Side-chain replacements in a minibinder designed against FlgD

The target was FlgD from Pannonibacter, a protein involved in assembling the flagellar hook, and the sequence used may represent a single domain. The site consisted mainly of strands and adjoining loops, rich in small polar residues, with tyrosines and charged side chains among them.

Target sequence: MSANVASVISSSGLGYLGQTVEAYGNTNTLTDGSATWGYTLDQSAESVTISIYDESGTKVWSGEGGTEAGSHSFTWDGTTTSGTQLEDGGVYTISISATDSSGSEIDGTTTVKGTVTGVDTSGTSSVLKIGGASVLVSNVISIG

Starting sequence of the 88-residue binder: QLIRAFNFDGALTMVARMRDGDFLYEAYLFRDEDDGKVKRSFNLNVYGPKGRQLFQKNIKLDGKDDPTEEDFEKAFEKLKKKWKKKLQ

Folding the sequences together gives this model.
Amino acid sequence: MSANVASVISSSGLGYLGQTVEAYGNTNTLTDGSATWGYTLDQSAESVTISIYDESGTKVWSGEGGTEAGSHSFTWDGTTTSGTQLEDGGVYTISISATDSSGSEIDGTTTVKGTVTGVDTSGTSSVLKIGGASVLVSNVISIG
Amino acid sequence: QLIRAFNFDGALTMVARMRDGDFLYEAYLFRDEDDGKVKRSFNLNVYGPKGRQLFQKNIKLDGKDDPTEEDFEKAFEKLKKKWKKKLQ
Repeated sequence: MSANVASVISSSGLGYLGQTVEAYGNTNTLTDGSATWGYTLDQSAESVTISIYDESGTKVWSGEGGTEAGSHSFTWDGTTTSGTQLEDGGVYTISISATDSSGSEIDGTTTVKGTVTGVDTSGTSSVLKIGGASVLVSNVISIG
Repeated sequence: QLIRAFNFDGALTMVARMRDGDFLYEAYLFRDEDDGKVKRSFNLNVYGPKGRQLFQKNIKLDGKDDPTEEDFEKAFEKLKKKWKKKLQ
């Protein structure tokens, strides 16, 4: 449980600057040739499809994922399904589709992992920037 | 109490952000292809009171080229019923 991490740095978020964090969310930035997400399945799946969408909502990559119940890590290398290398700095959103042997949907969650490049304290809740992507400070589950 | 905003313009993927009590819902509008046909879907993310993501779900928009607020409201209510059953 990451409640202690949220309590330590909830006041301003400035302590996150330059740190690599994992936070609940599904939008990340392609940085140094990769973008990393986690996903957690409530139960084991027969099939898991991972889809990556660009800022226009267009699917740029799709592939199979691990199917066992629990947490998984997925690192995307920034290539489209057709093999085209996309440039660093782009913002991408993950979608996880998991089904059991009867075709019923299995619920899950996602996280993003990346290095905090900015902090926006202008609102009632601080927002961390991971390149062009944003996560709420309250959604951070770990540092490092 | 439910607070919502819809944004179908521009390049932004997040089209709605709504609160219902201490729960936060964020929705993304995706463009998919299935058998060469373009399909639209809402990807809905649900966060609890302490910021933990509780689940996410893709909700397909059957036969719609231009999704409407009504299409989203129907999809959202269906998901909300499933979510509330999960709490039992």

All structures and binding effects described here were computed, not measured.

In the starting model, the binder's third strand laid Tyr28 against target Asn26 and Thr93, and Phe30 against target Tyr53, Thr93 and Ser95. Binder Arg31 made a backbone hydrogen bond with target Gly57, while binder Asp32 hydrogen-bonded to target Tyr53 and paired with target Lys59. Binder Tyr47, Arg52 and Gln53 gathered around target Tyr24, and binder Lys57 and Lys86 formed salt bridges to acidic target residues. Each mutant was made from, and compared with, the best design at that point, called the incumbent.

The first replacement, p.Gln53Glu, was predicted to impair binding. In its binder loop, Gln53 had rested against target Tyr24 and Thr109 and hydrogen-bonded to the backbone of target Thr110. The mutant could not be placed reliably on the target. Glutamate keeps the shape but adds a charge and cannot donate a hydrogen bond, which probably suited this uncharged patch poorly.

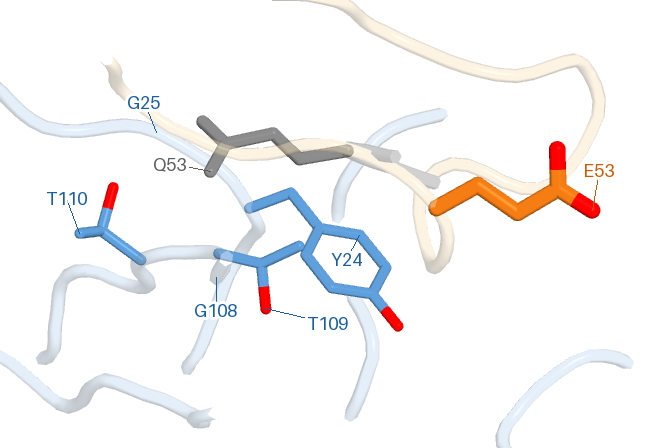
The p.Gln53Glu mutant laid onto the earlier pose, with the old side chain gray, the new one orange, and target Tyr24, Gly25, Gly108, Thr109 and Thr110 blue. Dashes in these pictures mark polar contacts in a single prediction; the discussion ignores those that don't recur across predictions.

Combining p.Thr13Pro with p.Gln53Met gave a predicted gain. Binder loop residue 13 moved its contact from target Glu55 to Gly57. Met53 gave up the hydrogen bond to target Thr110 but kept the contacts with Tyr24 and Thr109 and added Gly25. Hydrogen bonds from binder Asn43 to target Asn26 and from binder Gln56 to the target Ile96 backbone also disappeared. A flexible nonpolar side chain plausibly fitted well beside the tyrosine ring, but neither replacement could be credited alone. Both passed into the new incumbent.

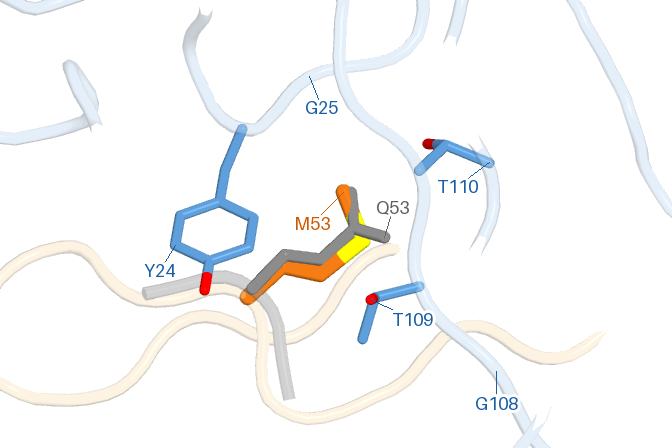
The p.Gln53Met replacement beside target Tyr24, Gly25, Gly108, Thr109 and Thr110.

With p.Tyr28Thr, on the third strand, came a predicted loss. The tyrosine had lain against target Asn26 and Thr93 and, in the incumbent, hydrogen-bonded to Asn26. Threonine made no lasting contact, presumably being too short to reach. Binder Asn43 recovered its bond to target Asn26, without making up the difference.

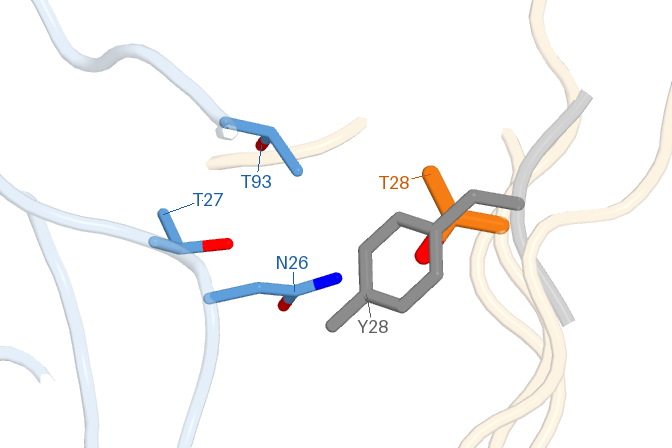
The p.Tyr28Thr replacement near target Asn26, Thr27 and Thr93.

The loop replacement p.Lys50Asp was predicted to be advantageous and was carried forward. Both lysine and aspartate only grazed target Ser138, although binder Gln56 gained a hydrogen bond to target Thr110. Reversing the charge may have altered the local electrostatics or the loop's conformation, but no direct contact accounted for the result.

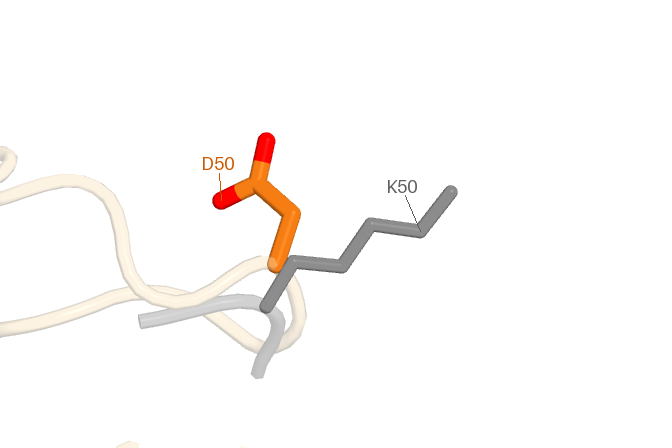
The p.Lys50Asp replacement, with no target residue near enough to draw.

For p.Phe8Leu, predicted binding was essentially unchanged. Neither side chain at this binder loop position stayed in touch with the target, so the interface apparently had no use for the ring. The incumbent kept its phenylalanine.

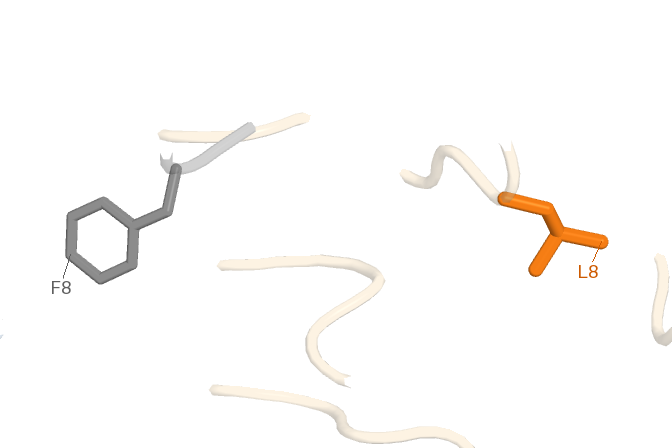
The p.Phe8Leu replacement, with the old binder laid onto the new pose and no target residue in range.

Adding a hydroxyl to the third strand through p.Phe30Tyr was predicted to be damaging. The tyrosine met the same target residues as phenylalanine, namely Tyr53, Thr93 and Ser95, so the contacts alone did not explain the loss. The hydroxyl found no hydrogen bond to the target and may have been costly to accommodate.

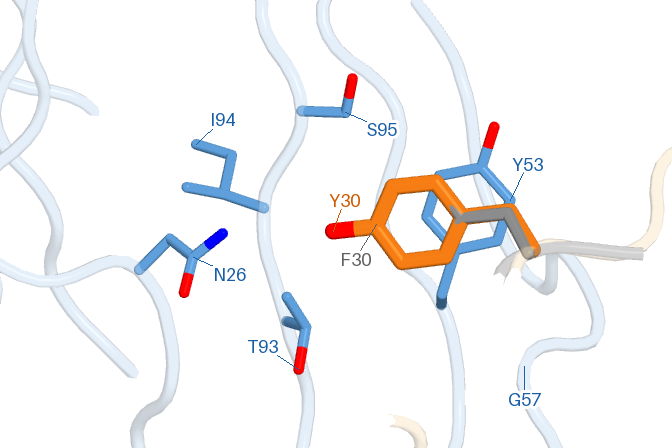
The p.Phe30Tyr replacement among target Asn26, Tyr53, Gly57, Thr93, Ile94 and Ser95.

On the second strand, p.Arg17Phe produced a large predicted loss. Arginine had only brushed target Leu136, and phenylalanine made no persistent contact. Binder Tyr28 also switched its hydrogen bond from target Asn26 to Thr27. These small changes hardly explained so large an effect; exchanging a charged side chain for a hydrophobic ring may have disturbed the binder's sheet or its seating.

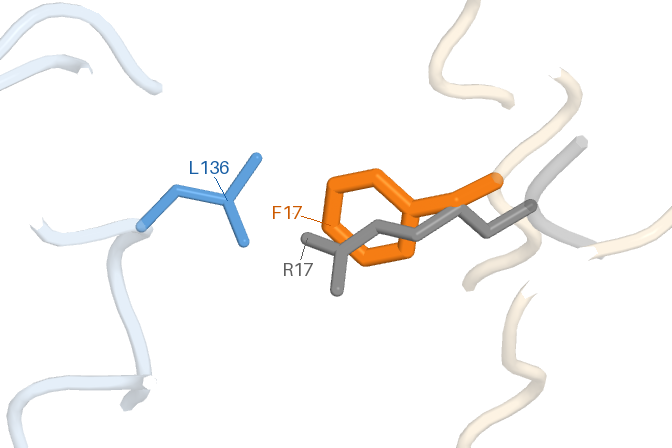
The p.Arg17Phe replacement near target Leu136.

Binding was predicted to suffer with p.Asp50Leu. Leucine, like aspartate, had only marginal contact with target Ser138. Farther away, binder Phe30 lost touch with target Ser95, which hydrogen-bonded to binder Asn43 instead, and binder Lys57 lost its salt bridge to target Asp107. Since aspartate outperformed both lysine and leucine, this loop seemed to prefer a short or acidic residue, probably for indirect reasons.

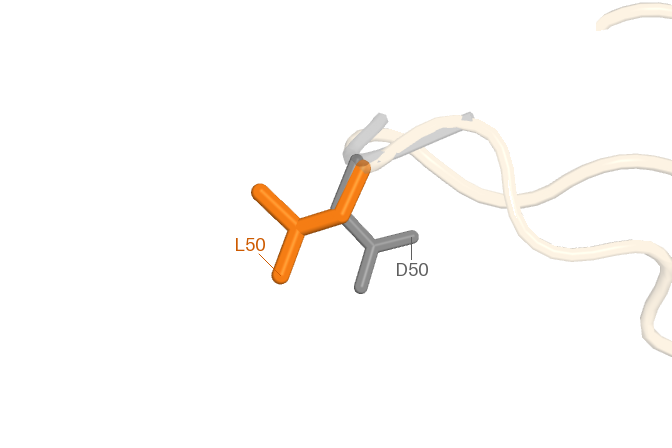
The p.Asp50Leu replacement, with no target residue close enough to show.

The pair p.Asp9Pro and p.Tyr28Thr was predicted to impair binding. Binder loop residue 9 had no regular target contact in either form, while Thr28 again surrendered the tyrosine's interactions with target Asn26 and Thr93. Binder Met53 reached target Thr110, and binder Gln56 traded its bond to Thr110 for bonds to the target backbone at Ile96 and Gly108. The missing ring was the likelier cause, as that replacement had already been unfavorable alone.

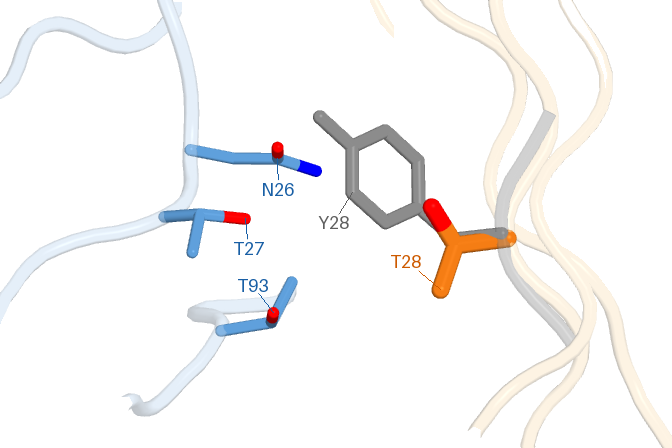
The p.Tyr28Thr replacement in the double mutant, near target Asn26, Thr27 and Thr93.

The conservative replacement p.Leu29Val led to a predicted loss. Lying between binder Tyr28 and Phe30, either side chain merely skimmed target Gly57. Binder Arg31, however, lost a hydrogen bond to the backbone of target Ser56, and binder Met53 and Gln56 rearranged as in the preceding mutant. The shorter, branched valine may have changed how the third strand was supported.

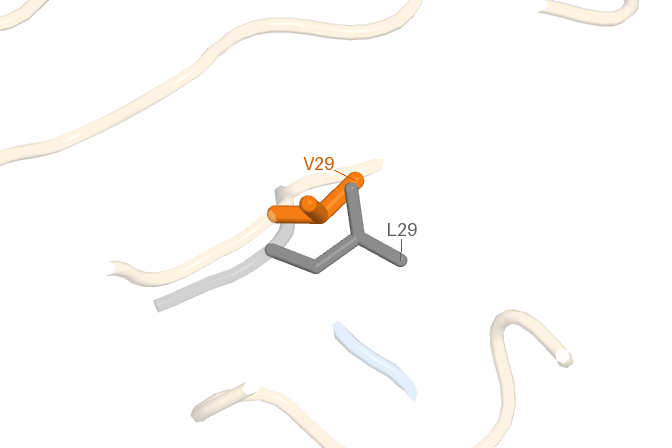
The p.Leu29Val replacement, with no target residue within drawing distance.

In the binder's helix, p.Phe76Ile was predicted to improve binding, and this mutant became the incumbent. Neither residue maintained contact with the target, and the interface offered no explanation. One possibility was that isoleucine fitted better within the binder and so helped position the binding surface.

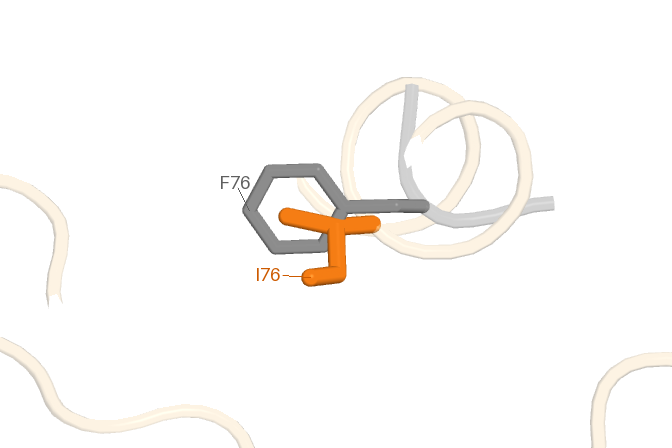
The p.Phe76Ile replacement, with no target residue nearby.

On its own, p.Asp9Pro was predicted to be tolerated, with no clear change, and it was not retained. This loop position again made no sustained target contact. The result supported the inference that Thr28 had caused the earlier pair's loss, although the incumbent had changed in between.

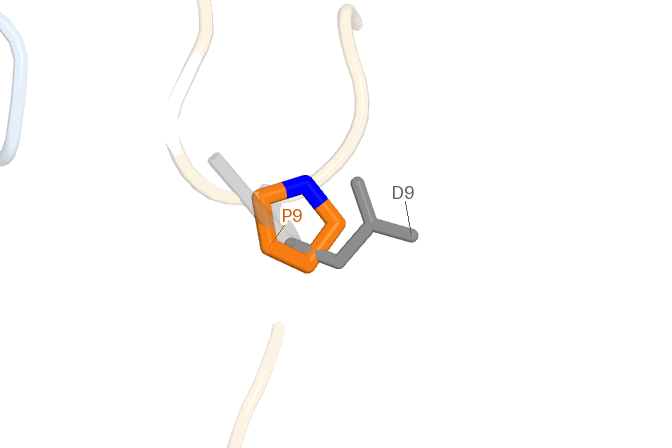
The p.Asp9Pro replacement, with no target residue close enough to appear.

At the binder's amino terminus, p.Gln1Ser left predicted binding about the same. Neither residue engaged the target consistently. Binder Pro13 picked up a contact with target Glu55 to no evident benefit, and the incumbent stood.

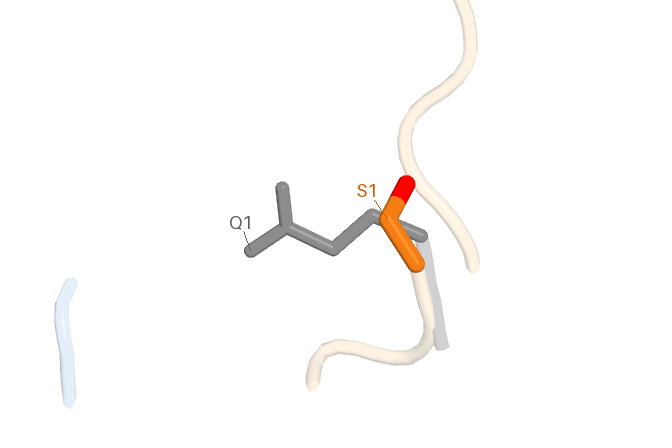
The p.Gln1Ser replacement, with no target residue in range.

The replacement p.Asn43Ile, on the fourth strand, was predicted to be severely damaging. Asparagine had lightly touched target Asn26 and Ser95, whereas isoleucine pressed against Ser95. Binder Phe30 lost its own contact with that serine, and binder Arg31 lost its bond to the target Ser56 backbone. A branched hydrophobic group in this polar spot probably crowded the neighboring strand out of position.

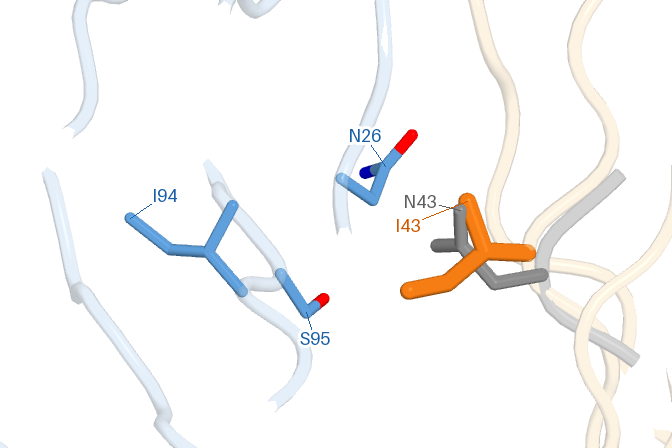
The p.Asn43Ile replacement beside target Asn26, Ile94 and Ser95.

Together, p.Phe30Thr and p.Lys57Tyr brought a large predicted loss. In the incumbent, Phe30 had covered target Tyr53, Thr93 and Ser95, while Lys57, on the fifth strand, had formed salt bridges with target Glu105 and Asp107. No trustworthy pose emerged for the mutant. Removing either the ring or the positive charge could have hurt, and their shares could not be separated.

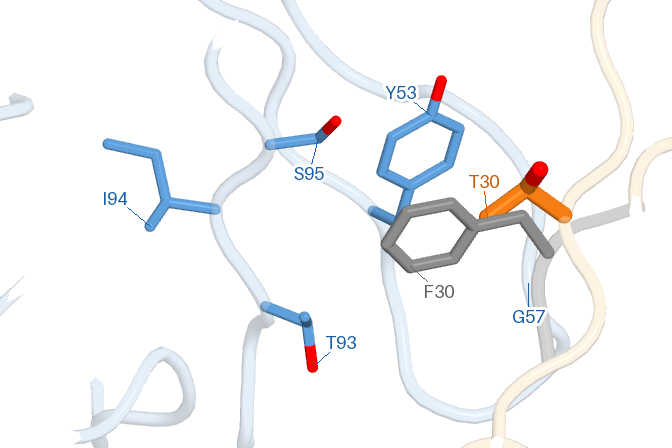
The p.Phe30Thr replacement with target Tyr53, Gly57, Thr93, Ile94 and Ser95.

The mutant carrying p.Phe30Tyr and p.Asn43Thr was predicted to bind less well. Tyr30 kept target Tyr53 but left Thr93 and Ser95 for Gly57, while Thr43, like asparagine, remained at the fringe of target Asn26 and Ser95. Binder Gln56 and Asn58 gained bonds to the target backbone at Gly108 and Ile96, respectively, but binder Lys57 lost its pairing with target Glu105. Tyr30 had already been unfavorable alone, so the threonine's effect remained uncertain.

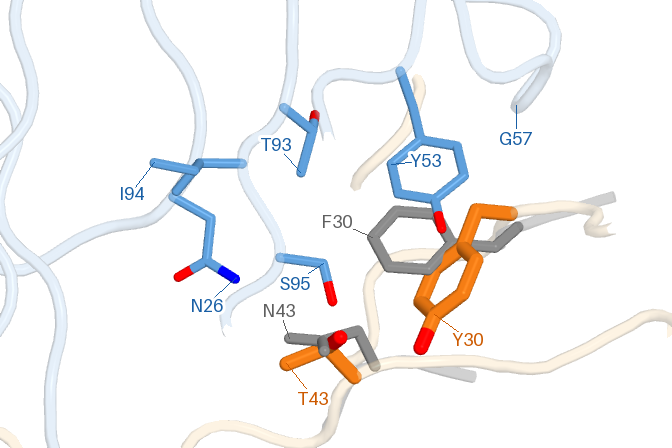
The p.Phe30Tyr and p.Asn43Thr replacements among target Asn26, Tyr53, Gly57, Thr93, Ile94 and Ser95.

A predicted loss followed from p.Arg19Gln combined with p.Met53Ala. Residue 19, on the binder's second strand, had no stable target contact before or after. Ala53 still met target Tyr24 and Thr109 but no longer Gly25, and hydrogen bonds from binder Asn45 to target Asn26 and from binder Gln56 to target Thr110 vanished. Alanine probably filled the space less well, though a contribution from Gln19 could not be excluded.

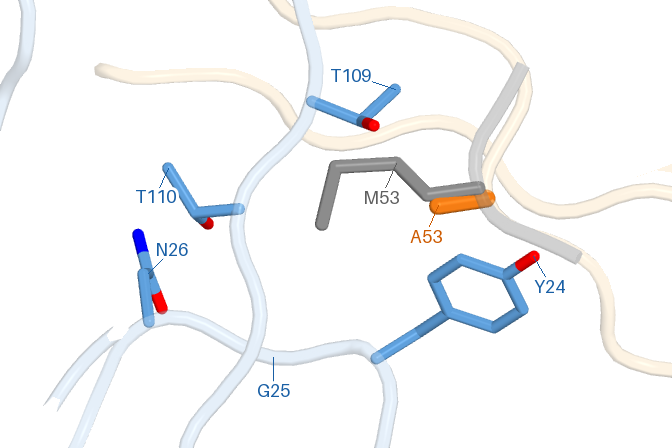
The p.Met53Ala replacement beside target Tyr24, Gly25, Asn26, Thr109 and Thr110.

Pairing p.Tyr28Glu with p.Lys86Val was predicted to impair binding greatly, and the complex could not be modelled with confidence. Tyr28 had spanned target Asn26, Thr27 and Thr93, and Lys86, near the binder's carboxyl terminus, had paired with target Asp107. Putting a charge in place of the ring and removing the salt bridge were both plausible causes, and neither was tested alone.

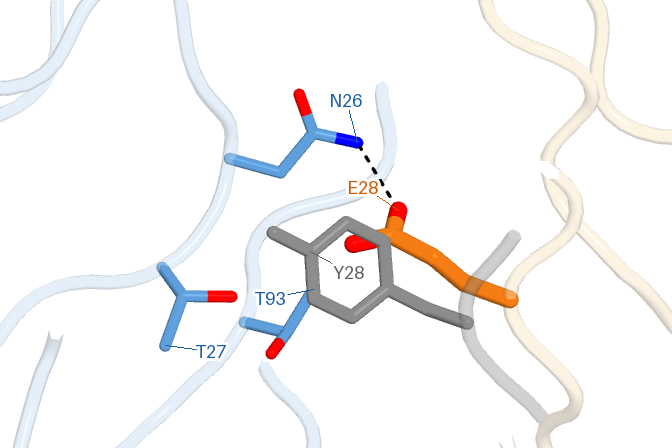
The p.Tyr28Glu replacement with target Asn26, Thr27 and Thr93.

The best design overall carried p.Thr13Pro, p.Lys50Asp, p.Gln53Met and p.Phe76Ile. It showed a large predicted gain over the starting design, with a confidently modelled interface.

Final binder sequence: QLIRAFNFDGALPMVARMRDGDFLYEAYLFRDEDDGKVKRSFNLNVYGPDGRMLFQKNIKLDGKDDPTEEDFEKAIEKLKKKWKKKLQ

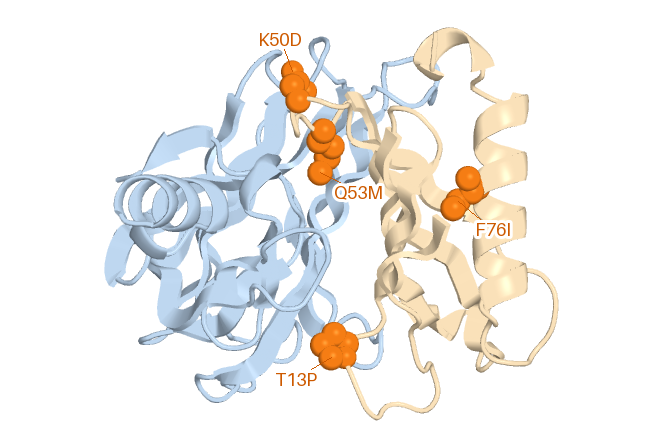
The whole final complex, with the target pale blue, the binder pale orange, and side chains that differ from the start as orange spheres.

Against this target, the predictions favored aromatic rings on the binder's third strand: tyrosine at 28 over target Asn26, Thr27 and Thr93, and phenylalanine at 30 against target Tyr53, Thr93 and Ser95. Around target Tyr24, they favored a long, uncharged side chain at binder position 53, with methionine in the best combination, alongside binder Tyr47 and Arg52.

Polar contacts completed the modelled interface. Binder Arg31 bonded to the target backbone at Ser56 and Gly57, binder Asp32 to target Tyr53 and Lys59, binder Asn45 to target Asn26, and binder Gln56 to target Thr110. Binder Lys57 and Lys86 supplied positive charge to the acidic patch of target Glu105 and Asp107. None of these was replaced individually, nor was binder Arg4, which lay close to the like charge of target Lys129.

The predictions also favored Arg17, Leu29, Asn43, Asp50 and Ile76 in the binder, despite little or no direct contact, while the replacements at 1, 8 and 9 made little difference. They argued against shortening Tyr28, adding a hydroxyl to Phe30, placing glutamate at 53, or introducing phenylalanine at 17, valine at 29, isoleucine at 43 or leucine at 50.